Editing a nanobody against an archaeal peroxiredoxin

Our target is the thioredoxin-dependent peroxiredoxin of a Thermoplasmata archaeon: MVGAGQPAPDFQEKLQDGTSFRLSSLRGKPVVLYFYPKADTPGCTIEAKGFRDHYSEFQKAGVQIVGVSTDDCPDQQAFATKYGLPFPLVADHGKRVANAYGVLRPTGTAKRVTFFIDPDGAIAEVVDVSDAAQHVERARARYL

Our starting nanobody, numbered sequentially along its chain, is: EVQLVESGGGLVQAGGSLRLSCVASGITLGNSYMAWYRQPPGNERDWVATIIGSITSYADSVKGRFTVSRDNAKNTLYLQMNSLEPEDTATYYCWDGGSGIWGQGTLVTVSS

Folding the sequences together gives this model.
Amino acid sequence: MVGAGQPAPDFQEKLQDGTSFRLSSLRGKPVVLYFYPKADTPGCTIEAKGFRDHYSEFQKAGVQIVGVSTDDCPDQQAFATKYGLPFPLVADHGKRVANAYGVLRPTGTAKRVTFFIDPDGAIAEVVDVSDAAQHVERARARYL
Amino acid sequence: EVQLVESGGGLVQAGGSLRLSCVASGITLGNSYMAWYRQPPGNERDWVATIIGSITSYADSVKGRFTVSRDNAKNTLYLQMNSLEPEDTATYYCWDGGSGIWGQGTLVTVSS
């Protein structure tokens, strides 16, 4: 797993709507890159709703929220639509992003880990806790 | 090459309305992750609105007054601005999350 002080691995993958997204396009702004095991499950839903409910505050602070799971585009889109999620969900179905960050589990799903990435692309902090709500609370404490 | 060109800015009285356009070339907008920002004179660039797919989000200061939308057939992002206030005076920029490209900006001046 990549850690604090390391460059965040760059990637180009599809979002929930099938359009292309590149992480380095967000240089100049802090990024909350959060990994979750599976769209539309209880823990993942708590986490996504927490980021949704504070999204305008994060955007006002200049902080970008990006979610990643190994779900495909249709499943990520269904998740985003169901809960009104206004931020990018990376469809890492090929598992390349989860593997590059060292968060890919043997089950083929991502571990629940959140990376706080500085504007220059370096990882500033890693949140590796099982409690889904803590990832949102830690992001709020750091940036809001 | 990706380019974003904003238009529709101008001088308007408080309480008035304007519709900004952002025409993209070199990319297909589709359901792309895009946003509107604004830079008031002498201040930092502030977030205004975000759209991804059909889902929109707004800064508290513009919520209920501004609407972001897109017309995929015209490859154009829109910002409908109603009930304009002098505090809305700024240069407005569109931004594409896929490429990281900014438009050149369009000036909106709201007179009291």

Every structure and outcome you will see comes from a prediction model, and no binding was measured.

Trial 1. We begin in the binder's CDR1, with S to N at position 32. The design ranks worse. The serine only grazes the target's D17 and T19, and with asparagine the model cannot place the binder reliably. A larger polar group may not fit here.

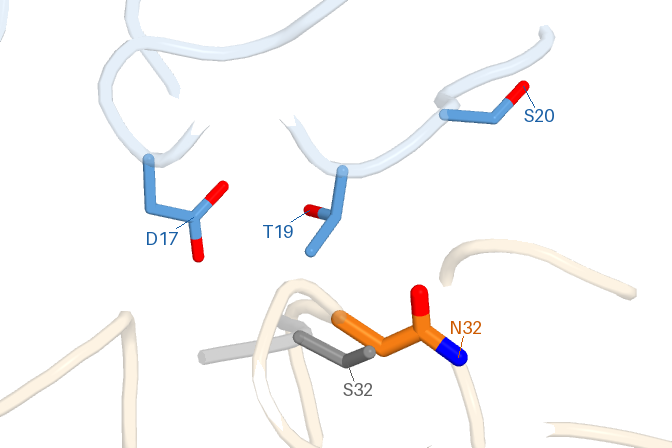
S to N at position 32, overlaid on the earlier pose near target D17, T19 and S20, with the old side chain gray, the new one orange and target residues blue. Only one of the repeated predictions is pictured each time, with dashes for its possible hydrogen bonds; only those that persist from model to model count as bonds in the text.

Trial 2. At the same spot, we try S to F at position 32, and computed binding goes down. The light touch on target D17 and T19 again gives way to an uncertain pose. Since an amide and an aromatic ring both lose, size is a likelier problem than polarity.

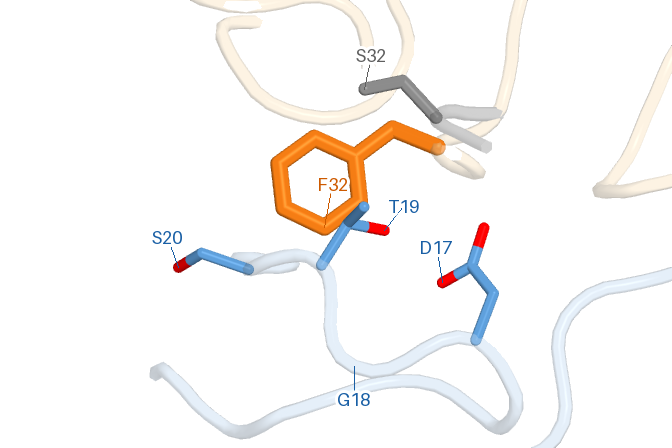
S to F at position 32, overlaid on the earlier pose near target D17, G18, T19 and S20.

Trial 3. In CDR2, G to Y at position 53 is predicted to be damaging. The glycine just brushes target D17, and the tyrosine variant has no dependable pose. The ring may crowd the target, or the binder's loop may need glycine's flexibility.

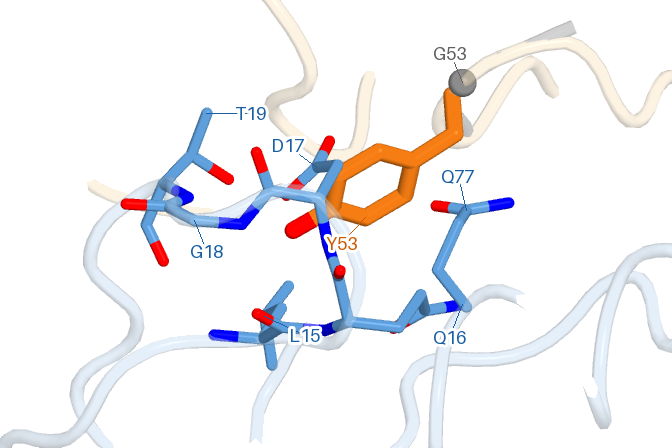
G to Y at position 53, overlaid on the earlier pose near target Q16, D17 and G18.

Trial 4. Over in CDR3, G to E at position 98 ranks worse. This glycine skims the target's S20, R22 and S25. You might expect glutamate to pair with that arginine, but the model finds no convincing complex, so perhaps there is too little room for the side chain.

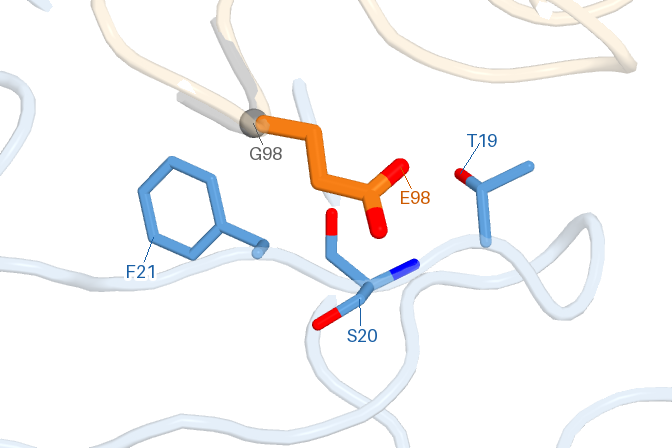
G to E at position 98, overlaid on the earlier pose near target T19, S20 and F21.

Trial 5. Now we combine S to G at position 32, Y to I at position 33, M to T at position 34 and G to I at position 98. Computed binding falls. In the current lead, still our starting design, binder Y33 rests against target P88 and hydrogen-bonds to target Q64, while binder M34 makes no lasting contact. The variant's pose is unreliable. Losing the ring at 33 or adding bulk at 98 could be responsible, but we cannot separate the edits.

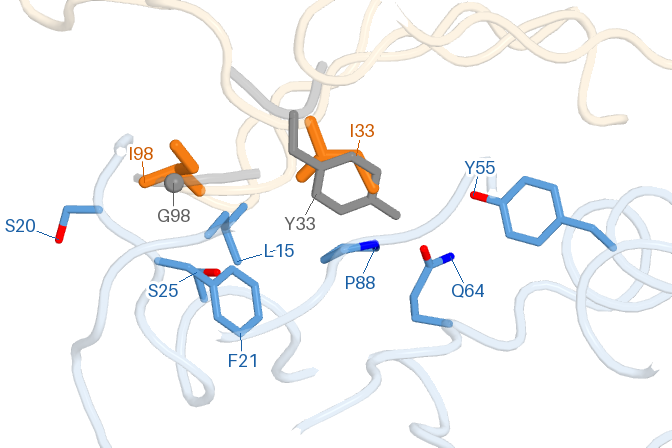
Y to I at position 33 and G to I at position 98, with target residues including F21, S25, Q64 and P88.

Trial 6. Next come S to K at position 32, Y to Q at position 33, Y to A at position 58 and G to D at position 97. The set is predicted to be damaging. It lengthens residue 32, removes the ring beside target P88, trims a CDR2 tyrosine that grazes target S56, and replaces a CDR3 glycine whose backbone hydrogen-bonds to target S25. With no trustworthy pose, we cannot say which matters most.

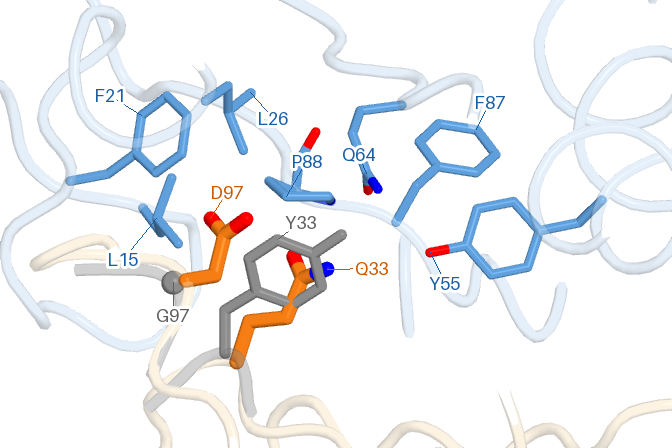
Y to Q at position 33 and G to D at position 97, overlaid on the earlier pose near target F21, L26, Q64 and P88.

Trial 7. We take Y to V at position 33, I to M at position 55, G to N at position 98 and S to R at position 99. This also ranks worse. Binder I55 lies against the target's A80 and its G84, L85 and P86 loop, while binder S99 just reaches target S25. The model cannot settle the variant anywhere. Methionine keeps the hydrophobic character at 55, but any effect it has is hidden among the other edits.

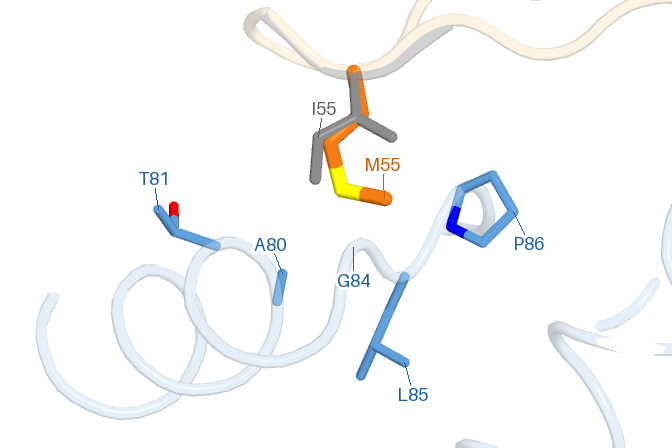
I to M at position 55, overlaid on the earlier pose near target A80, G84, L85 and P86.

Trial 8. Here is a single CDR2 edit, Y to Q at position 58. Computed binding goes up sharply, and this becomes the current lead. Both side chains only graze target S56, so the local contact does not explain the gain. Elsewhere, binder T50 gains a hydrogen bond to target Y55, and binder G98 forms a backbone-to-backbone hydrogen bond with target R22. The whole nanobody may be seating a little differently.

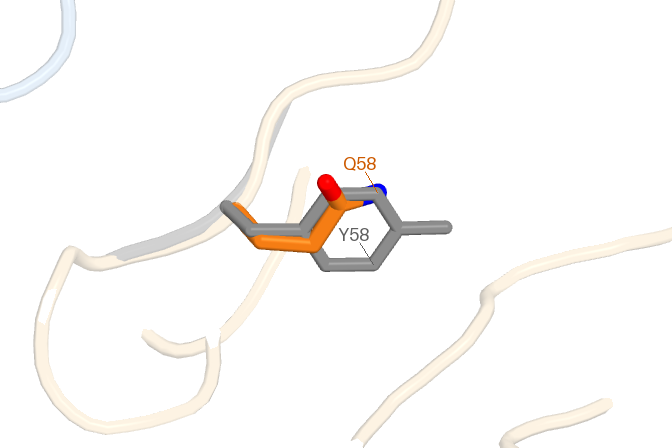
Y to Q at position 58, with no target residue close enough to be drawn.

Trial 9. On that design we make N to S at position 31 and T to I at position 56. The pair is predicted to be advantageous, and we carry both forward. In CDR1, the asparagine leaned on target D17, whereas the serine lightly touches target T19 and S20. Binder position 56, in CDR2, has no persistent contact either way. Binder T50 picks up a hydrogen bond to target Q59, and the framework's W47 loses its contact with target Y55. These mixed shifts do not tell us which edit helps.

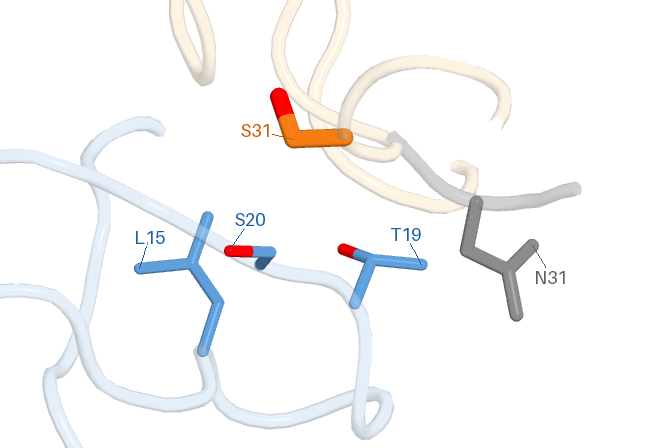
N to S at position 31, with the old binder overlaid on the new pose near target L15, T19 and S20.

Trial 10. We remove just a hydroxyl, with Y to F at position 33. The edit is predicted to be tolerated, ranking about level, so the current lead stays. Tyrosine sits against target L15, F21 and P88 and hydrogen-bonds to target Q64. Phenylalanine keeps only F21 and P88, and binder T50 loses its hydrogen bonds to target Y55 and Q59. That this costs so little suggests that the ring on the hydrophobic patch matters more than the hydroxyl.

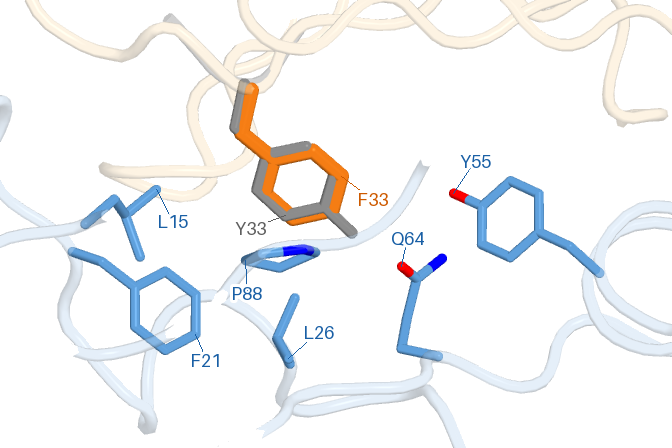
Y to F at position 33, with target residues including L15, F21, Q64 and P88.

Trial 11. In CDR2, T to R at position 50 ranks far worse. The threonine nestles against target Y55 and hydrogen-bonds to both Y55 and Q59 on that helix. With arginine, the pose becomes uncertain. We have just seen those bonds lost at little cost, so the likelier trouble is a long, charged side chain in a tight space.

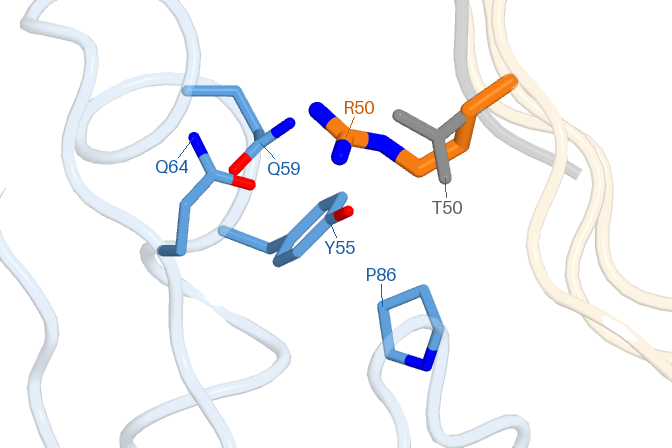
T to R at position 50, overlaid on the earlier pose near target Y55, Q59, Q64 and P86.

Trial 12. We combine S to V at position 31, I to S at position 55, G to L at position 97 and G to E at position 98. Computed binding drops steeply. Valine replaces a serine at the edge of the interface, and serine removes hydrophobic cover from target G84, L85 and P86. Both glycines whose backbones bond to target S25 and R22 acquire side chains. No reliable pose remains. Glutamate at 98 has already lost on its own, so it is a suspect, though the others may contribute.

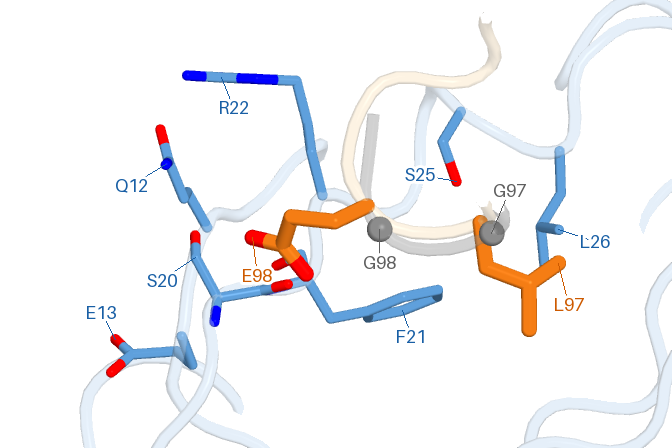
G to L at position 97 and G to E at position 98, overlaid on the earlier pose near target F21, R22, S25 and L26.

Trial 13. Now we try S to G at position 32, Y to F at position 33, M to T at position 34 and Q to Y at position 58. The design ranks better and becomes the current lead, with all these edits kept. Binder S32 had been hydrogen-bonding to target D17 and, through backbone, to T19. Glycine makes a backbone bond to D17, and binder S31 now bonds to D17 too. Binder F33 holds target F21 and P88 but gives up L15 and Q64, while binder T50 loses its bond to target Q59. Position 34 still has no stable contact, and the restored tyrosine at 58 only brushes target S56. A better fit of CDR1 around D17 is plausible, but no single edit earns the credit. Notice that glutamine at 58, so helpful earlier, is not needed in this setting.

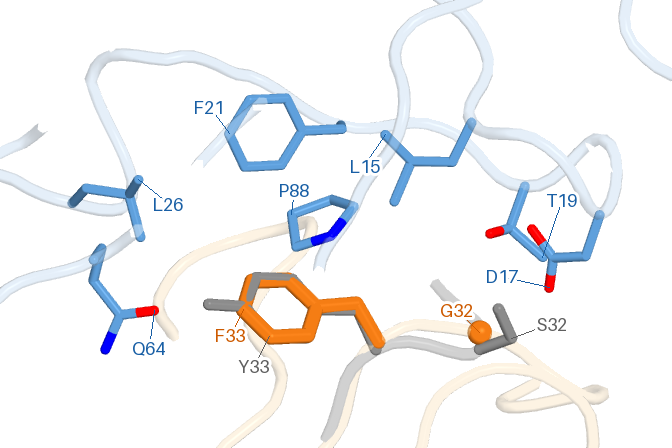
S to G at position 32 and Y to F at position 33, with target residues including D17, T19, F21 and P88.

Trial 14. Back in CDR2, I to T at position 52 is predicted to be severely damaging. Isoleucine fits against the target's Q16, P86, F87 and P88. Threonine trades that for a hydrogen bond to the backbone of P86, and binder T50 loses its bond to target Y55. Apparently a new polar bond cannot repay the loss of hydrophobic packing in this proline-rich loop.

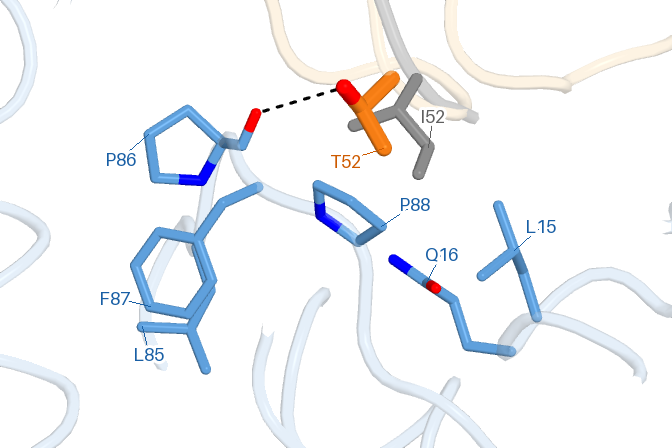
I to T at position 52, with target residues including Q16, P86, F87 and P88.

Trial 15. With Y to H at position 58, computed binding is essentially unchanged, and we keep the current lead. Histidine grazes target S56 just as tyrosine does. Farther away, binder S31 still touches target D17 but loses the hydrogen bond. Position 58 seems to offer little direct grip, with effects that depend on the rest of the binder.

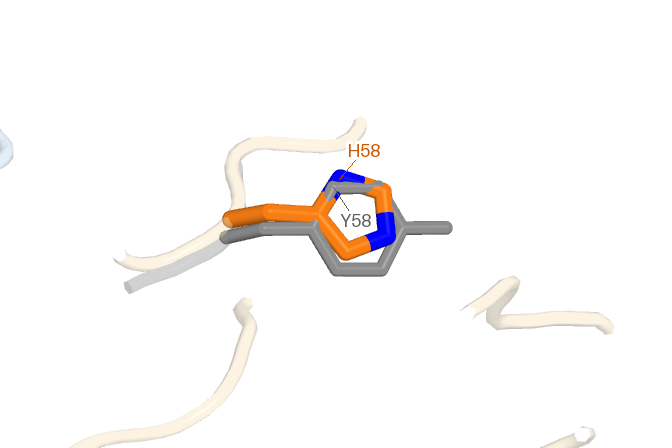
Y to H at position 58, with no target residue close enough to be drawn.

Trial 16. We bring together F to Y at position 33, I to L at position 55, S to L at position 57 and G to H at position 98. The result ranks far worse. In the current lead, these positions meet the target's F21 and P88, its G84 to P86 loop, its Y55 and its R22 backbone, respectively. The variant cannot be placed with any certainty. Tyrosine at 33 served in earlier leads, so suspicion falls more on the reshaped residue 55 or the added bulk at 57 and 98.

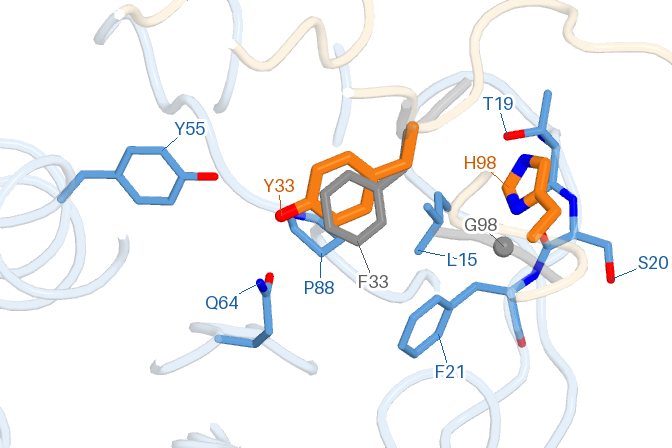
F to Y at position 33 and G to H at position 98, overlaid on the earlier pose near target S20, F21, Q64 and P88.

Trial 17. We pair F to D at position 33 with G to N at position 98, and computed binding goes down a long way. Aspartate puts a charge where a ring lay against target F21 and P88. Asparagine adds a side chain where the binder's backbone meets that of target R22. The model finds no dependable pose, and either edit could be the cause.

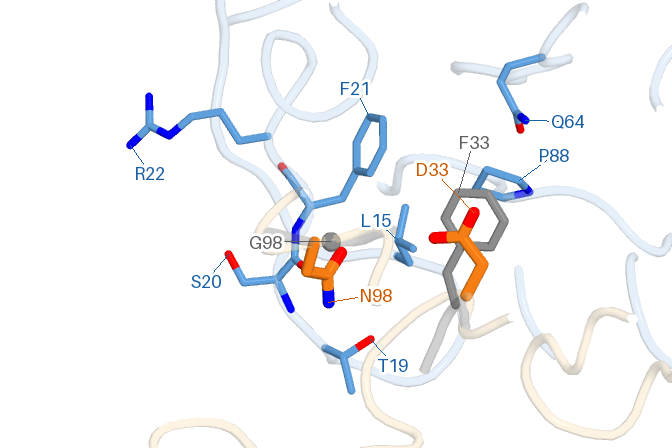
F to D at position 33 and G to N at position 98, overlaid on the earlier pose near target F21, R22 and P88.

The best design overall is the one from trial 13: EVQLVESGGGLVQAGGSLRLSCVASGITLGSGFTAWYRQPPGNERDWVATIIGSIISYADSVKGRFTVSRDNAKNTLYLQMNSLEPEDTATYYCWDGGSGIWGQGTLVTVSS

It ranks far better than the start, and the model is confident of its interface. It carries S31, G32, F33, T34 and I56, with position 58 back at tyrosine.

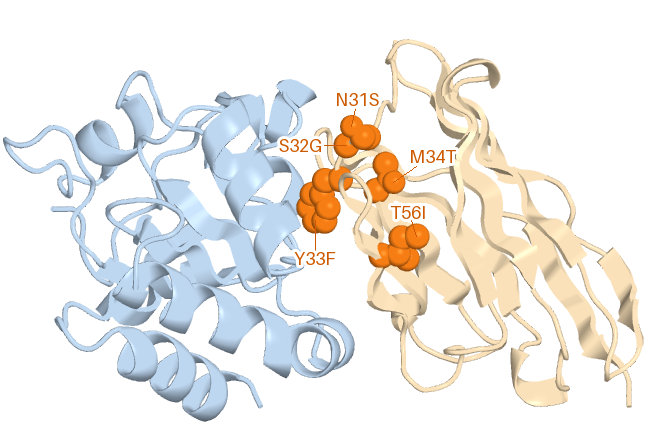
The whole final complex, with the target pale blue, the binder pale orange and side chains that differ from the start as orange spheres.

So what does this target want? The predictions favor hydrophobic cover for its P86 to P88 loop and the nearby F21. That means isoleucine at binder position 52 and an aromatic ring, F or Y, at 33. Binder I55 covers target G84 to P86, although its replacements were only tried alongside other edits.

Around that core, the predictions favor small residues. Binder S31 and G32 hydrogen-bond to target D17, binder T50 and S57 fit against target Y55, and binder G97 and G98 allow backbone bonds to target S25 and R22. Binder Y37, W47 and W95, never edited, complete the modelled interface at target K29, at S56 and Q59, and at L26, respectively.

The clearest things to avoid, each predicted to be damaging on its own, are asparagine or phenylalanine at binder position 32, arginine at 50, threonine at 52, tyrosine at 53 and glutamate at 98. Every design that loses the ring at 33 or a glycine at 97 or 98 also ranks worse, though mostly with other edits present. The predictions favor keeping the hydrophobic core filled and the close approaches free of bulk.